A tryptophan flanked by proline and glycine marks a surface loop of the target, a bacterial mannose-6-phosphate isomerase. The binder was a helical miniprotein of 93 residues.

Target sequence: MTINTELEIGHRPWGRYEVLSVKEGYKVKRIIVVPKGKLSLQLHQYRSEHWVVVAGEAAVTNGEETLILTVNQSTYIPKQTKHRLENTTDHELVIIEVQLGSYLGEDDIVRYEDVYDRIGQNN

Starting binder sequence: GPSLVELVEMLLEAAKKGDLDGIEKAFDMIADKLENSPNPDKYDEMFILMHKFRAALLEAKKNKGKDPKKVEEAKQKMIAVAKQMLAEAKRLQ

Predicted starting complex, target first:
Amino acid sequence: MTINTELEIGHRPWGRYEVLSVKEGYKVKRIIVVPKGKLSLQLHQYRSEHWVVVAGEAAVTNGEETLILTVNQSTYIPKQTKHRLENTTDHELVIIEVQLGSYLGEDDIVRYEDVYDRIGQNN
Amino acid sequence: GPSLVELVEMLLEAAKKGDLDGIEKAFDMIADKLENSPNPDKYDEMFILMHKFRAALLEAKKNKGKDPKKVEEAKQKMIAVAKQMLAEAKRLQ
């Protein structure tokens, strides 16, 4: 019996994501963020997300909150909540993201332009 | 606006000059253009090269004013990777 398992991988300027499981109503991704990598400040209309840090340290914007999460810590991001994942360290950051909602397409995203999305720092 | 090839040429020229501000500006413009692309998966090789470039840039910044040998080594890495990025940008044209 042959089992053919290939991960869907999305490469991005900040690192990559790997899709670990896709089912009706939820999707599980591993998010790998390079040292000093930063995702855009973003919002999803139809899904919520749970983030668990499994390696490294995450600087997280979750609505009005700013959090530093280390291994085994987590946060819940409600639908329609601005959020950002950033690796401010010199080491790789890995989180597990569980997405739940009525629509889990990668096009459910609103990005906000921000000076912290770029490697070129002002000041 | 500028094409991907033009932006990578700007990055390479800034890297040759050791112009860290210019490097960061050009790198950010490339990242923004590609992250906002309707088909970002077509740029997988470019993103991999950008990660290598970022690592070298961070090494240069970390050692600026501290270890000029490491700054020069990082600069040479940035130039080498930017040349690979230029070849890739031309392939994607």

All structures and effects on binding were computed, and none was measured. The starting design could not be placed on the target with confidence. Mutations always refer to the binder.

## Round 1: F47Y

F47, in helix 3, had no reliable contacts to begin with. Grafting F47Y onto the starting design was predicted to loosen its grip. The pose stayed uncertain, so the cost of the added hydroxyl could not be explained.

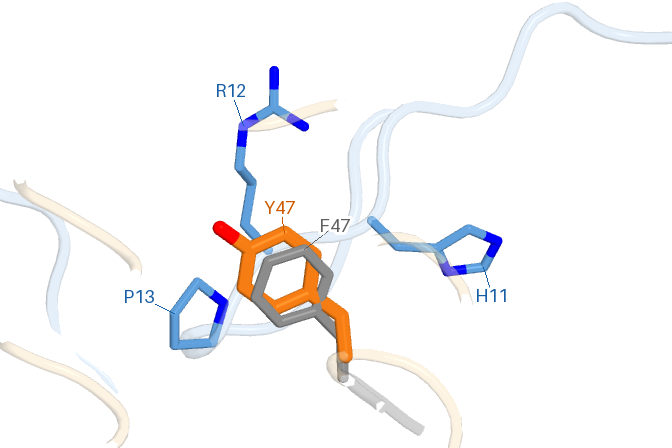
F47Y near target H11, R12 and P13, with the old side chain gray, the new one orange and target residues blue. The close-ups each come from a single predicted structure, whose polar contacts are dashed; the description keeps to bonds found in a majority of the models.

## Round 2: A31W

A31, in helix 2, likewise had no assignable partner. With A31W, binding would probably be compromised. No dependable pose emerged to show why the bulky ring fared worse.

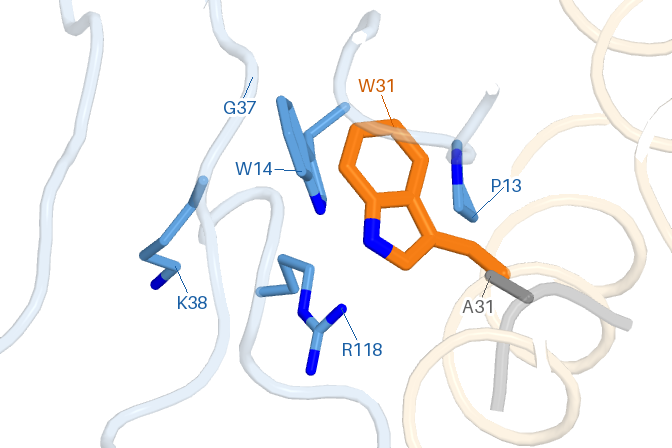
A31W near target P13, W14 and R118.

## Round 3: E24L

E24, also without known contacts, lay earlier in helix 2. The computed verdict on E24L was destabilizing for binding. Trading charge for a hydrophobic side chain left the placement unresolved.

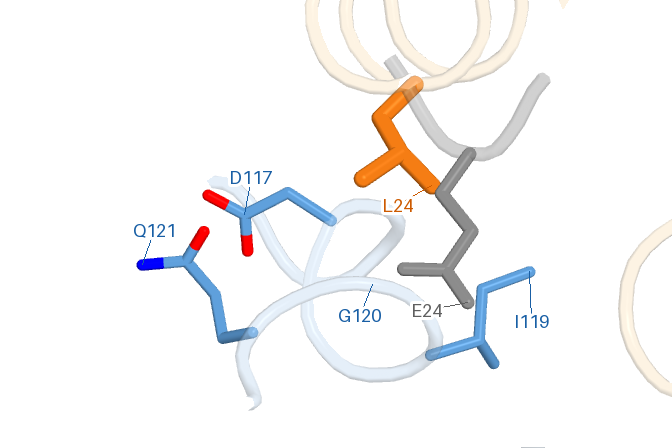
E24L near target D117, I119 and Q121.

## Round 4: K17N

K17 sat in helix 1, with no established partner. K17N left the predicted grip about the same and was not kept. The complex remained poorly defined.

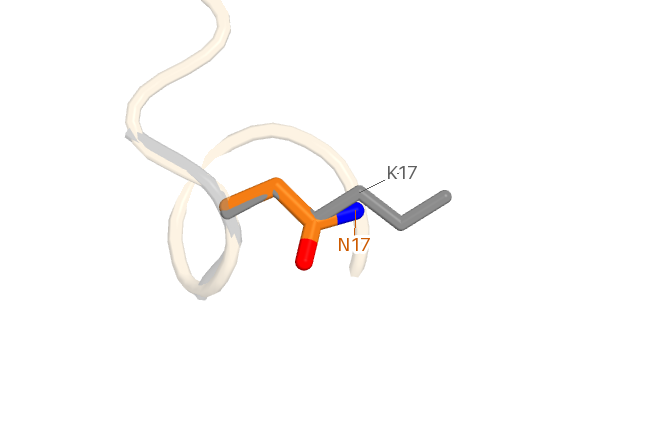
K17N, with the old binder laid onto the new pose and no target residue close enough to draw.

## Round 5: F27W

F27, in helix 2, had no trustworthy contacts either. F27W was expected to improve binding and was carried forward. A credible pose appeared, with W27 resting against target P13. The broader indole probably gave the nonpolar proline ring a better surface to lie on.

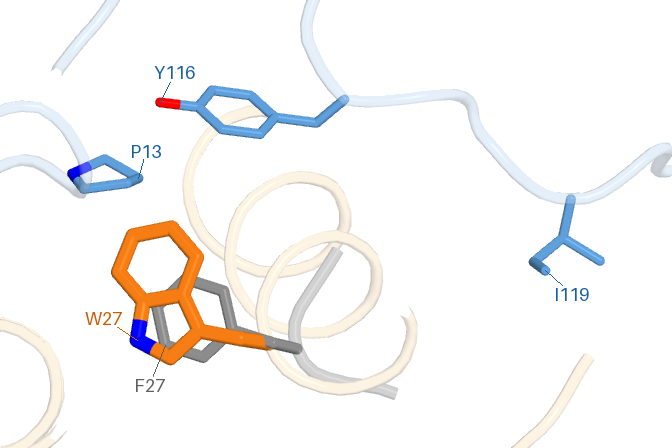
F27W near target P13, Y116 and I119.

## Round 6: D41N/H51V

In helix 3, D41 formed a salt bridge with target R12. H51 hydrogen-bonded to the target backbone at R12, P13 and G15 and lay against G15 and V34. D41N/H51V was computed to stabilize binding and was kept.

N41 hydrogen-bonded to R12, and V51 met P13. Binder D44 gained a hydrogen bond to the target H11 backbone, while binder P40 lost its packing on R12 and binder R54 its bond to the target K36 backbone. Nonpolar cover for the proline may have outweighed the lost polar contacts, but neither mutation was tested alone.

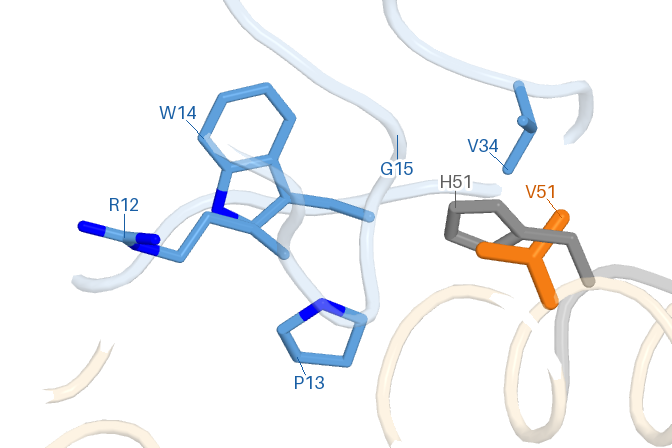
H51V near target R12, P13, G15 and V34.

## Round 7: P40D/D44Q/F47S

P40 grazed target R12, D44 touched target H11 and bonded to its backbone, and F47 covered H11, R12 and P13. Grafting P40D/D44Q/F47S onto the best design so far greatly loosened its predicted grip. The pose became unreliable. Loss of the phenyl ring was a plausible cause, though it could not be separated from the other mutations.

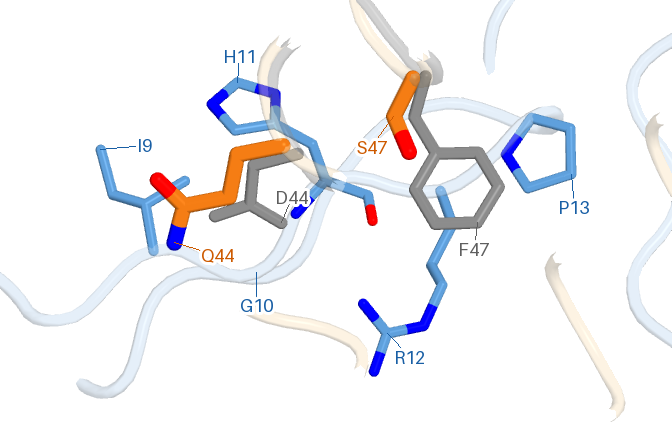
D44Q and F47S laid onto the earlier pose, near target H11, R12 and P13.

## Round 8: D32P/N41Y/F47Y

D32, in helix 2, formed a salt bridge with target R118, N41 bonded to target R12, and F47 lay across target H11 to P13. With D32P/N41Y/F47Y, binding would probably be severely compromised. No convincing placement remained. Proline may have distorted the helix, and F47Y had already been unfavorable alone.

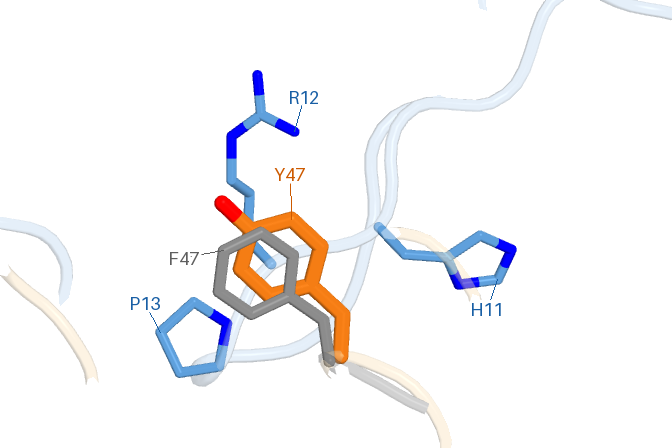
F47Y laid onto the earlier pose, near target H11, R12 and P13.

## Round 9: N36V/N41D/D44N

N36, in helix 2, brushed target R111, while N41 and D44 bonded to target R12 and the H11 backbone. The computed verdict on N36V/N41D/D44N was strongly destabilizing, and the pose was lost. Since aspartate at 41 had been tolerated in round 5, suspicion fell more on the other mutations or the combination.

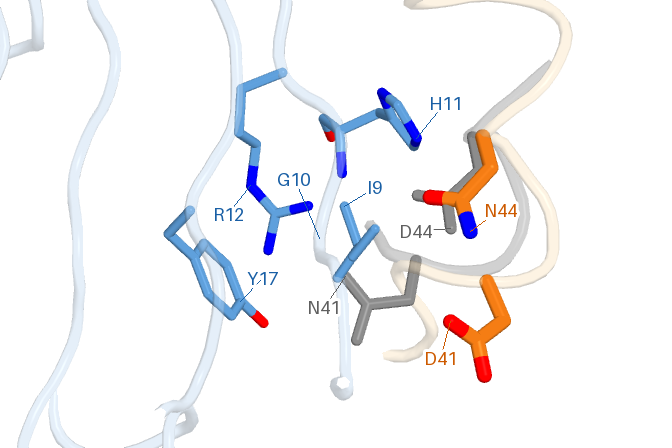
D44N and N41D laid onto the earlier pose, near target H11, R12 and Y17.

## Round 10: E73A

E73, in helix 4, made no consistent contact with the target. E73A tightened the predicted grip and was retained. A73 made none either, and binder E35 lost a backbone hydrogen bond to target R111 while V51 slipped off target P13. The contacts did not explain the gain.

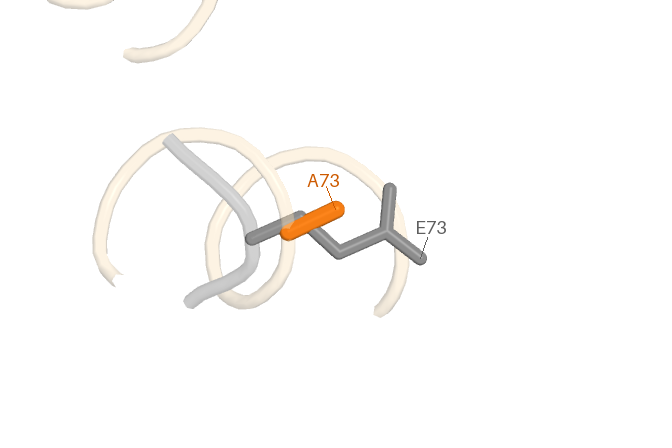
E73A, with no target residue close enough to draw.

## Round 11: R54N

In the best design so far, R54 of helix 3 again hydrogen-bonded to the target K36 backbone. R54N was expected to compromise binding severely.

N54 only skimmed target V34 and P35, apparently too short to make the same bond. Binder E35 lost its salt bridge to target R111, and D44 its bond to target H11. E35 regained its backbone bond, and binder M50 and L58 met target P13 and P35, respectively, without making up the loss.

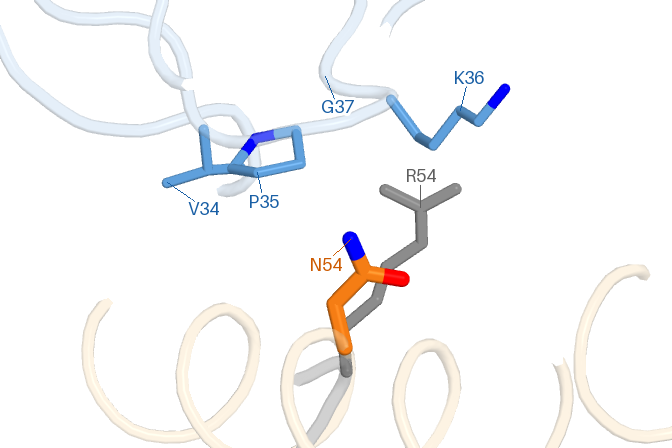
R54N near target V34, P35 and K36.

## Round 12: E35Q/R54E

E35, in helix 2, touched target P13, hydrogen-bonded to W14 and paired with R111, while R54 held the target K36 backbone. E35Q/R54E was computed to be highly destabilizing, and the binder could no longer be placed reliably. Both mutations were suspect: glutamine cannot form a salt bridge, and glutamate cannot donate a hydrogen bond as arginine does.

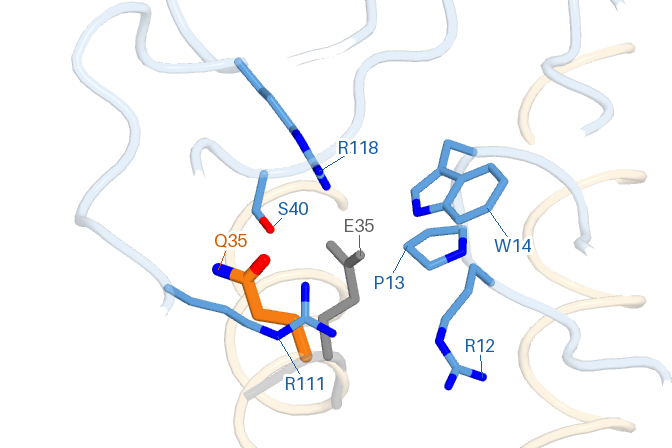
E35Q laid onto the earlier pose, near target P13, W14 and R111.

## Round 13: K61T

K61, in helix 3, had no lasting target partner. K61T left the modelled grip essentially unchanged and was set aside. T61 found no partner either, consistent with a position outside the interface.

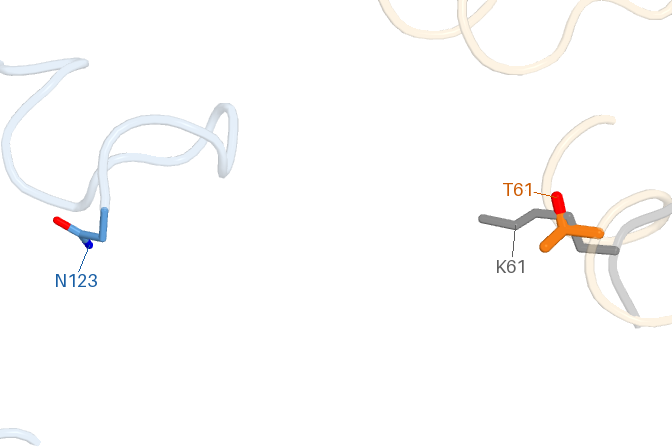
K61T near target N123.

## Round 14: D32W/P40Q/I48Q

D32 no longer had a steady contact, P40 grazed target R12, and I48, in helix 3, leaned on target H11. With D32W/P40Q/I48Q, binding would probably be improved, and all three were kept.

W32 lay against target Y112, E113 and Y116. Q40 packed against R12 and hydrogen-bonded to it, and Q48 stayed on H11. Binder N41 and D44 lost their hydrogen bonds, while E35 recovered its backbone bond to target R111 and V51 returned to target P13. The new aromatic contact and the longer reach of glutamine may both have helped, but neither was isolated.

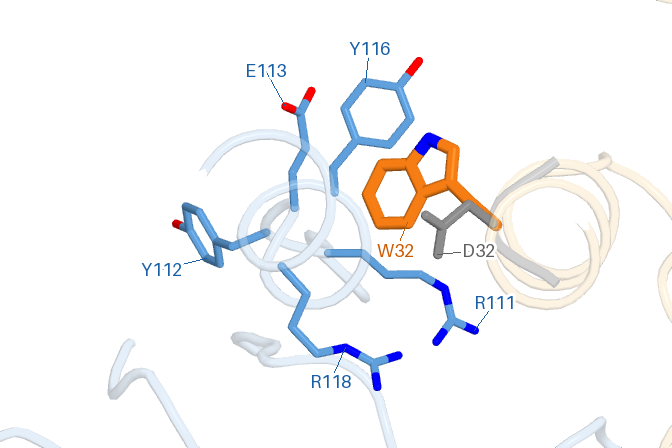
D32W near target Y112, E113 and Y116.

## Round 15: K25E/R54W/L58F

K25, in helix 2, had no stable contact. R54 and L58, in helix 3, both touched target K36, and R54 bonded to its backbone. The predicted verdict on K25E/R54W/L58F was strongly destabilizing.

E25 remained unengaged. W54 still touched K36 but bonded to the target P35 backbone instead, and F58 met target P35, K36 and D90. The broader contact brought no benefit, and as in rounds 11 and 12, losing the arginine may have mattered.

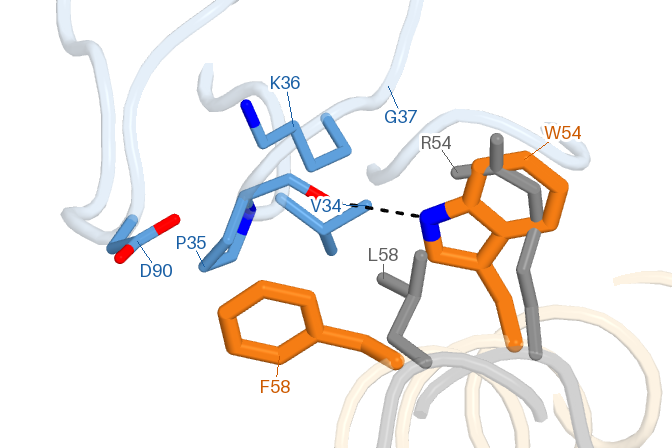
R54W and L58F near target P35, K36 and D90.

## Round 16: M29Y/E35S/L58Y

M29, in helix 2, had no regular partner. E35 touched target P13 and held target R111 by a salt bridge and a backbone bond, and L58 touched target K36. M29Y/E35S/L58Y sharply loosened the predicted grip.

Y29 stayed unengaged, and S35 kept only the backbone bond. Y58 touched K36 and hydrogen-bonded to target D90, but binder R54 lost its packing against K36. The missing carboxylate was a likely contributor, as in round 12, although position 35 was never changed alone.

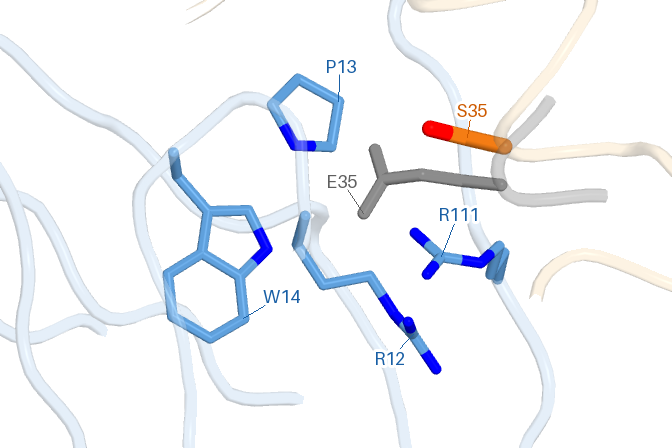
E35S near target P13, W14 and R111.

## Round 17: D28N

D28, in helix 2, lightly touched target V115 and I119. D28N was expected to leave binding largely untouched and was not adopted. N28 made no steady contact, and binder R54 no longer packed against target K36. The charge at 28 appeared to matter little.

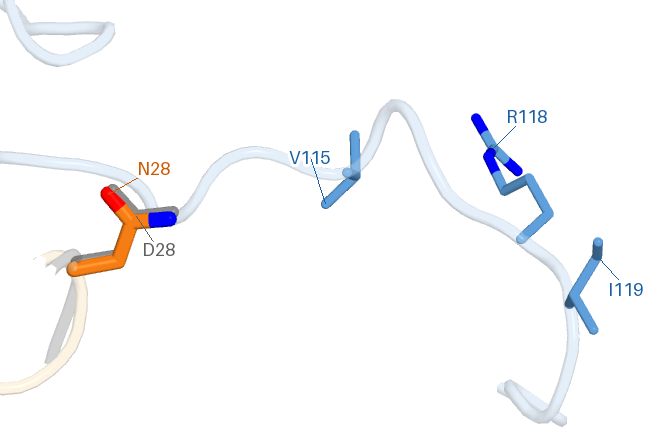
D28N near target V115, R118 and I119.

## What the target wants

The best design overall came from round 14 and carried F27W/D32W/P40Q/D41N/I48Q/H51V/E73A. Its predicted binding was far better than that of the start, with a confidently modelled interface.

Final binder sequence: GPSLVELVEMLLEAAKKGDLDGIEKAWDMIAWKLENSPNQNKYDEMFQLMVKFRAALLEAKKNKGKDPKKVEAAKQKMIAVAKQMLAEAKRLQ

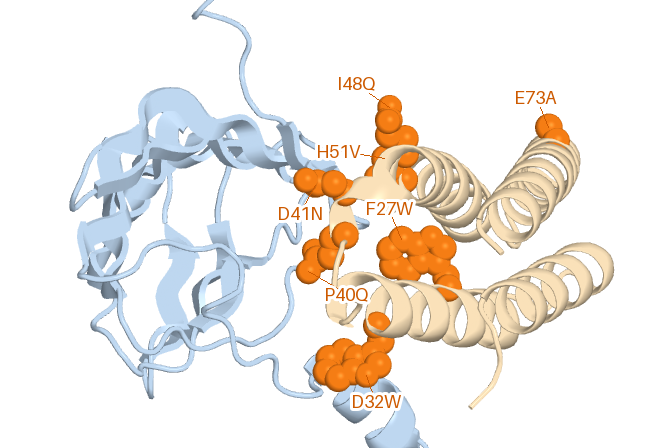
The final complex, with the target pale blue, the binder pale orange and side chains that differ from the start as orange spheres.

The predictions favored a nonpolar cradle for target P13, built from binder W27, A31, F47 and V51, with tryptophan at 27 supported by a single mutation. Around it, they favored a large aromatic at 32 against target Y112 and Y116, glutamine at 40 to hydrogen-bond with target R12, and D44 and Q48 against target H11, though these were judged only in combinations. At the flanks, they favored glutamate at 35 to pair with target R111 and a long hydrogen-bond donor, arginine, at 54 to reach the target K36 backbone, with L58 alongside.

The predictions argued most directly against shortening R54, as every variant lacking it fell sharply. Combinations that removed the charge at 35, replaced F47 or put an aromatic at 58 also did badly. Proline within helix 2 was suspect, and leucine at 24 and tryptophan at 31 were disfavored, though only before a reliable pose existed.